# Varying an antibody against a bacterial DUF5069 protein

An arginine on a helix of the target, a bacterial DUF5069 domain-containing protein, stands out in a site rich in acidic residues. In the starting antibody Fv, light-chain aspartates pair with it, while basic heavy-chain residues meet the target's acids. All structures and outcomes here come from computation, and none has been measured in the laboratory.

Target sequence: MFVSPYEKVGGLVWFPRMLRKIRLRAEGRLPEEYHAYMGLGFDRRCLRFLRIEHEALVARVLAGGSDDEILEWACTHGHRPSETEILVWNEYMIKRGWRDTDAPASEFPEYKEQYGLGHRSDILTFFDFYEVDEGRRP

Starting antibody: VH: QVQLQQSGPRLVRPSQTLSLTCAISGDSVSSTGSLWNWIRQSPSRGLEWLGYTHFRKRFINDYAVSVKSRITVNPDTSRNQFTLQLNSVTPEDTALYYCARLKGLNGLNYWGQGTLVTVSS VL: QSALTQPASVSGSPGQSITISCTGTSSDDVSMHLASWYQQHPDKAPKVLLYYVSKRPSGVSSRFSGSKSGNTASLTISGLQAEDQADYHCSSRTDRLTVVFGGGTKLTVL

Numbering runs sequentially along each chain. Each mutant is compared with the reference, the best design so far, which is initially the starting antibody.

## 1. Heavy-chain R56I

Heavy-chain R56I leaves computed binding about level. In CDR-H2, the arginine forms salt bridges with target E33 and D133 and a hydrogen bond to target Y34. Isoleucine only rests against E33, and heavy-chain K57 and K103 lose bonds to the target's D133 backbone and E32, respectively. These polar contacts may be worth little overall, since exposed charges also interact well with water. The reference is unchanged.

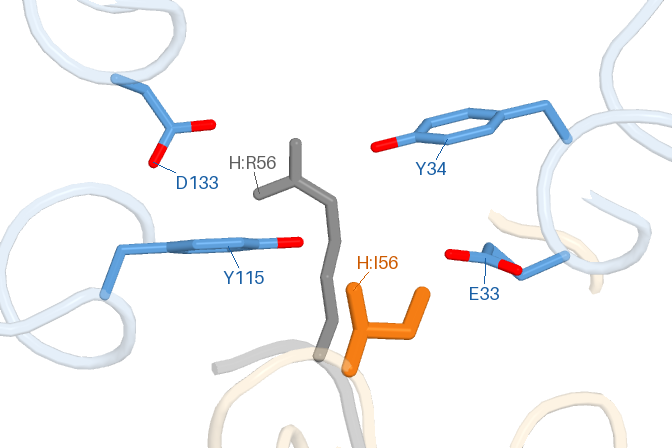
Heavy-chain R56I, with the old side chain in gray, the new one in orange, and target E33, Y34, Y115 and D133 in blue. In every panel, a dashed line is a polar contact in that particular model; some don't hold up in repeat predictions, and the text doesn't count them.

## 2. Heavy-chain I60T

Heavy-chain I60T is expected to hurt. Both side chains lie against target Q114 and Y115 from CDR-H2, so the contacts alone do not explain the loss. The smaller, more polar threonine may cover the tyrosine ring less well. Isoleucine stays.

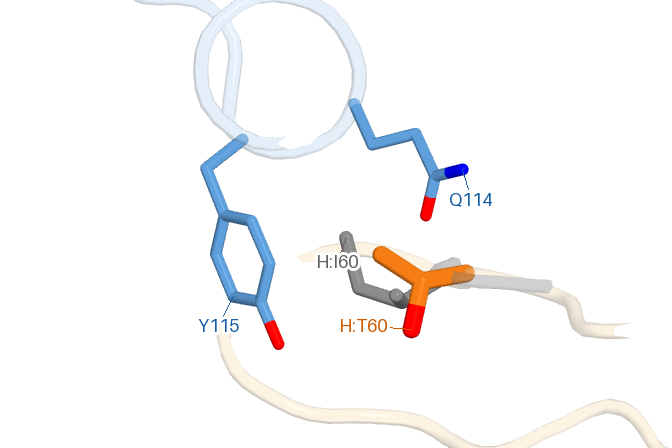
Heavy-chain I60T beside target Q114 and Y115.

## 3. Heavy-chain K57Y

With heavy-chain K57Y, computed binding goes down sharply. This CDR-H2 lysine makes a salt bridge with target D133 and a hydrogen bond to its backbone. Tyrosine still hydrogen-bonds to D133 and touches target Y115, but it has no charge. Nearby contacts also rearrange, and heavy-chain N61 loses its backbone bond to target Q114. The missing charge and the bulky ring are both plausible causes, and lysine is kept.

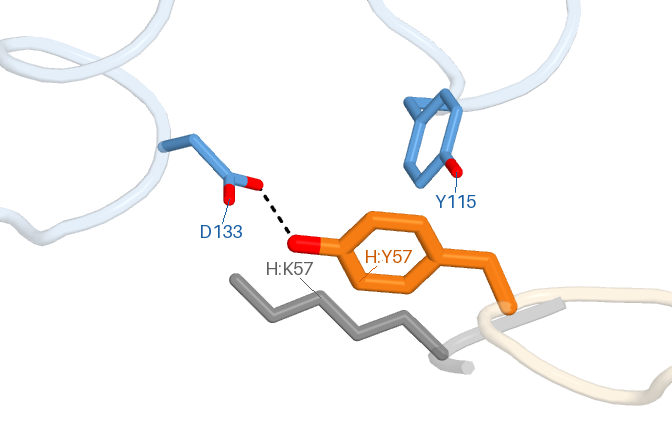
Heavy-chain K57Y with target Y115 and D133.

## 4. Heavy-chain R56K

The heavy-chain R56K mutant ranks about the same as the reference. Lysine keeps the positive charge but gives up the salt bridges to target E33 and D133, leaning on target Y34 instead. Together with R56I, this suggests that the position is tolerant, however well connected its arginine looks. The mutation is not carried forward.

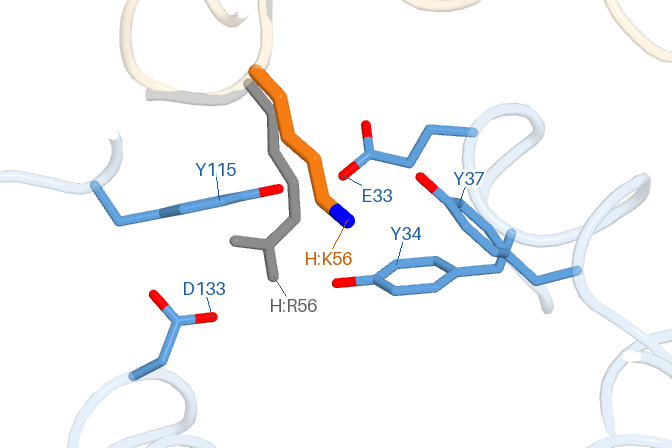
Heavy-chain R56K among target E33, Y34, Y37, Y115 and D133.

## 5. Light-chain S31I

Light-chain S31I brings a large predicted loss. The CDR-L1 serine only grazes target L40 and R44. Isoleucine presses against both, while light-chain H33 loses its hydrogen bond to the backbone of target M38. A branched, nonpolar side chain may crowd the loop here, so added contact need not mean a better fit. Serine remains.

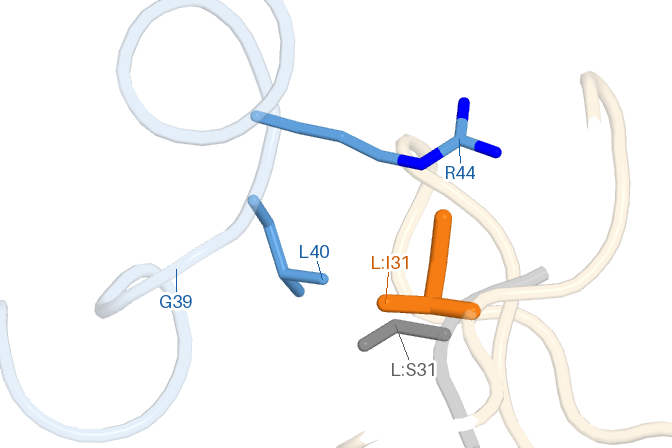
Light-chain S31I near target G39, L40 and R44.

## 6. Light-chain L97V

Light-chain L97V gives a predicted gain. The CDR-L3 leucine sits against target A36, Y37 and L40, whereas valine has no persistent target contact in this model. Elsewhere, heavy-chain H54 reaches target E33 and light-chain S31 hydrogen-bonds to target R44, although salt bridges to target E32 and E33 disappear. The shorter side chain may let the surrounding loops settle more comfortably. This mutant becomes the reference.

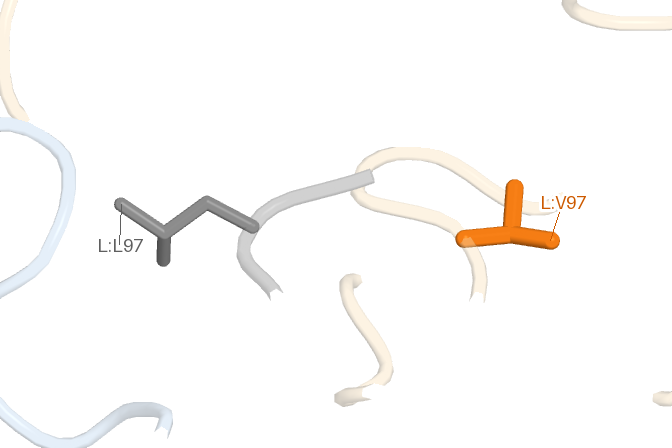
Light-chain L97V, with the old binder laid onto the new pose and no target residue close enough to draw.

## 7. Heavy-chain G104I

The heavy-chain G104I mutant ranks worse. Glycine in CDR-H3 lies just within reach of target H35 and A36. Isoleucine contacts target E32, E33 and A36, and its backbone hydrogen-bonds to E32. However, the antibody shifts: heavy-chain T32 and H54 leave target E33, and light-chain S31 lets go of target R44. The existing pose seems to lack room for this side chain, so glycine stays.

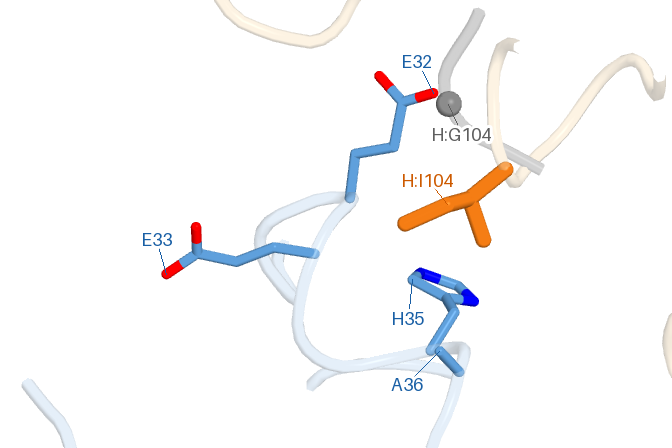
Heavy-chain G104I with target E32, E33, H35 and A36, the old binder laid onto the new pose.

## 8. Heavy-chain F55R

With heavy-chain F55R, computed binding goes up. Neither residue holds a contact with the target from this CDR-H2 position, so the effect appears indirect. Neighboring heavy-chain R56 regains its salt bridge with target E33, and the backbone of light-chain V30 bonds to target R44. Extra positive charge may suit a loop facing acidic residues, though the contacts do not establish this. The mutation joins light-chain L97V in the reference.

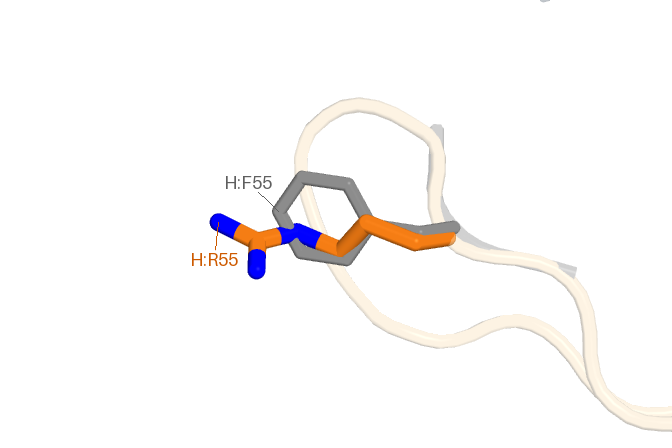
Heavy-chain F55R, with no target residue near enough to be shown.

## 9. Heavy-chain I60N and light-chain S31W

Combining heavy-chain I60N with light-chain S31W is expected to hurt greatly. In the reference, the isoleucine lies against target Q114 and Y115, and the serine hydrogen-bonds to target R44. The mutant cannot be placed reliably on the target, so its contacts are unknown. The mutations echo the earlier losses from polarity at heavy-chain 60 and bulk at light-chain 31, but their effects cannot be separated. Neither is kept.

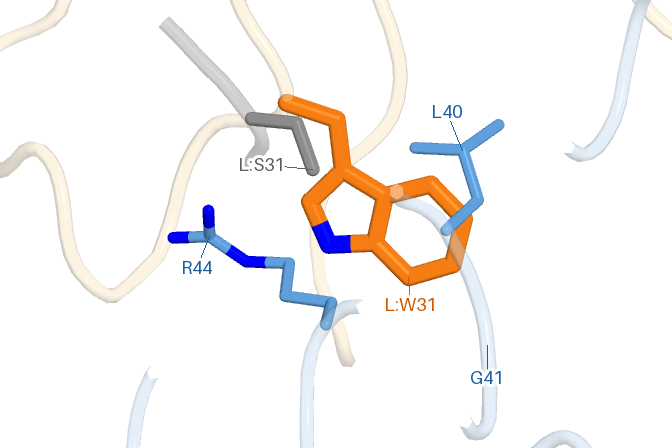
Light-chain S31W with target L40, G41 and R44.

## 10. Light-chain H33Y

Light-chain H33Y makes little predicted difference. In the current reference, this CDR-L1 histidine touches target H54 and E55. Tyrosine keeps the H54 contact, meets target G39 and hydrogen-bonds to the backbone of target M38. The exchange looks like an even trade, and the reference stands.

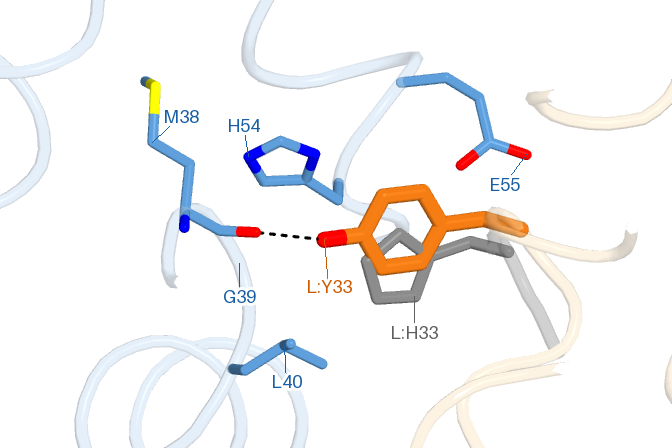
Light-chain H33Y alongside target M38, G39, L40, H54 and E55.

## 11. Light-chain D28W and D95H

Together, light-chain D28W and D95H leave the ranking essentially unchanged. In CDR-L1, tryptophan gives up a salt bridge with target R48 and a backbone bond to target R44. In CDR-L3, histidine loses the salt bridge to R44, but keeps the backbone bond with target G41 and touches target P104. Either these charge pairs contribute little or the changes offset each other. Both aspartates stay.

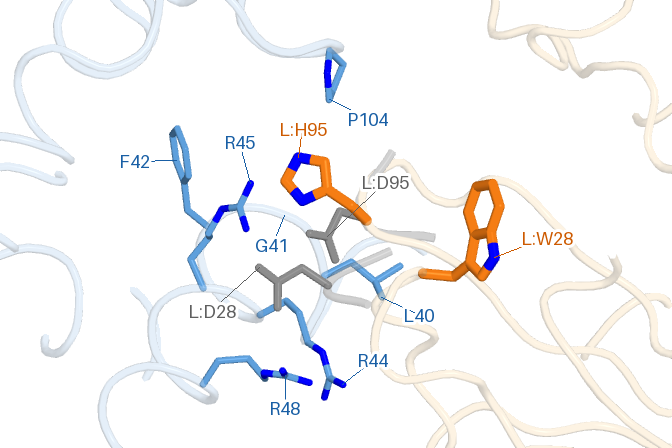
Light-chain D28W and D95H with target residues including G41, R44, R48 and P104.

## 12. Light-chain R93I

Light-chain R93I produces a predicted loss. The CDR-L3 arginine lies along target L40 and hydrogen-bonds to the backbone of target A36. Isoleucine cannot make that bond and scarcely reaches L40, and light-chain K68 also loses its salt bridge with target E53. A long side chain with a polar tip probably suits this spot better. Arginine is retained.

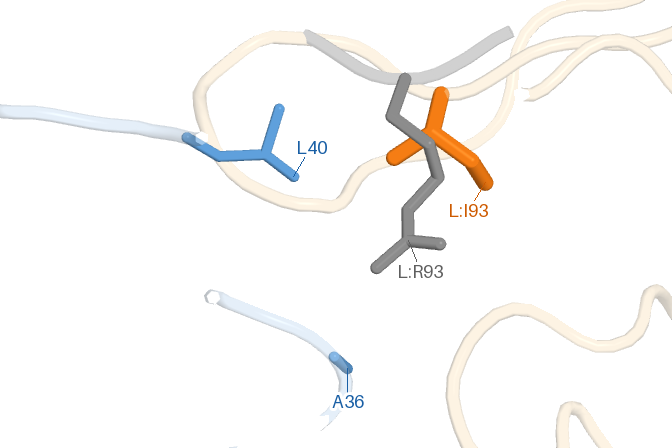
Light-chain R93I next to target A36 and L40.

## 13. Light-chain H33E and T98R

Pairing light-chain H33E with T98R is expected to help. Where histidine only touches target H54 and E55, glutamate hydrogen-bonds to their backbone, despite the nearby negative charge of target E53. In CDR-L3, arginine replaces a threonine with no lasting target contact and forms a salt bridge with target E107. Heavy-chain Y52 also gains a hydrogen bond to target Y37, while light-chain V30 and S31 lose theirs to target R44.

A carboxylate is a good partner for backbone NH groups, and arginine complements an acidic patch, so either mutation or both could be responsible. Both enter the reference.

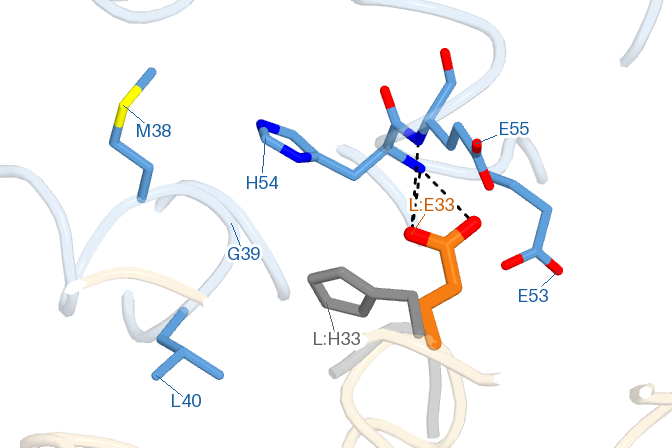
Light-chain H33E with target M38, G39, L40, E53, H54 and E55.

## 14. Heavy-chain T32Y and light-chain V30T

The mutant carrying heavy-chain T32Y and light-chain V30T ranks far worse. In CDR-H1, tyrosine keeps threonine's contact with target E33 and adds a bond between their backbones. In CDR-L1, the new threonine loses valine's backbone bond to target R48, although light-chain D28 gains a salt bridge there. These modest changes do not explain so large a loss, and neither mutation can be singled out. Both are dropped.

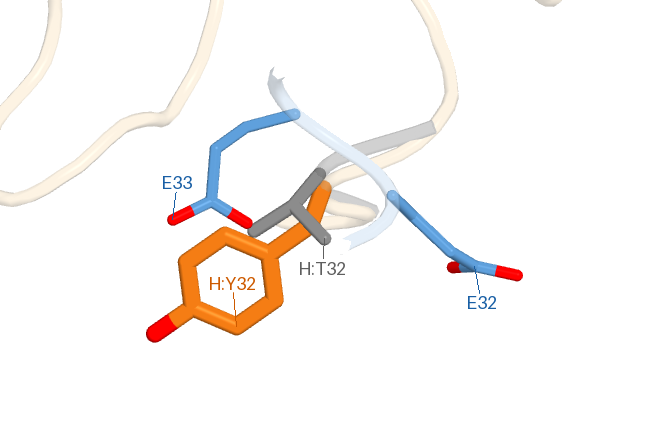
Heavy-chain T32Y beside target E32 and E33.

## The resulting design

The best design overall is mutant 13, which carries heavy-chain F55R and light-chain H33E, L97V and T98R. It ranks far better than the starting antibody, and its interface is predicted with confidence.

Final antibody: VH: QVQLQQSGPRLVRPSQTLSLTCAISGDSVSSTGSLWNWIRQSPSRGLEWLGYTHRRKRFINDYAVSVKSRITVNPDTSRNQFTLQLNSVTPEDTALYYCARLKGLNGLNYWGQGTLVTVSS VL: QSALTQPASVSGSPGQSITISCTGTSSDDVSMELASWYQQHPDKAPKVLLYYVSKRPSGVSSRFSGSKSGNTASLTISGLQAEDQADYHCSSRTDRVRVVFGGGTKLTVL

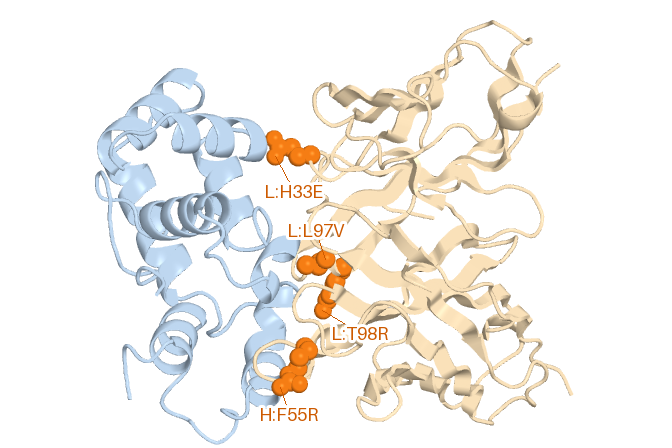
The whole final complex, with the target in pale blue, the binder in pale orange and the side chains that differ from the start as orange spheres.

## What this target wants from a binder

On the heavy chain, the predictions favor a CDR-H2 with lysine at 57 to pair with target D133 and a nonpolar isoleucine at 60 against target Q114 and Y115. They also prefer arginine to phenylalanine at heavy-chain 55, even without direct contact, while heavy-chain 56 accepts arginine, lysine or isoleucine.

On the light chain, they favor a small serine at 31 near target L40 and R44, a long arginine at 93 along L40, and valine over leucine at 97, which meets target A36 and Y37 in the final model. Light-chain E33 and R98 are favored as a pair, facing the target's H54 and E55 backbone and its E107, respectively. Light-chain D29 and D95 pair with the prominent target R44, although D95H is tolerated alongside D28W.

The predictions disfavor bulk at light-chain 31 or heavy-chain 104, a small polar residue at heavy-chain 60, tyrosine at heavy-chain 57, isoleucine at light-chain 93, and the combination of heavy-chain T32Y with light-chain V30T.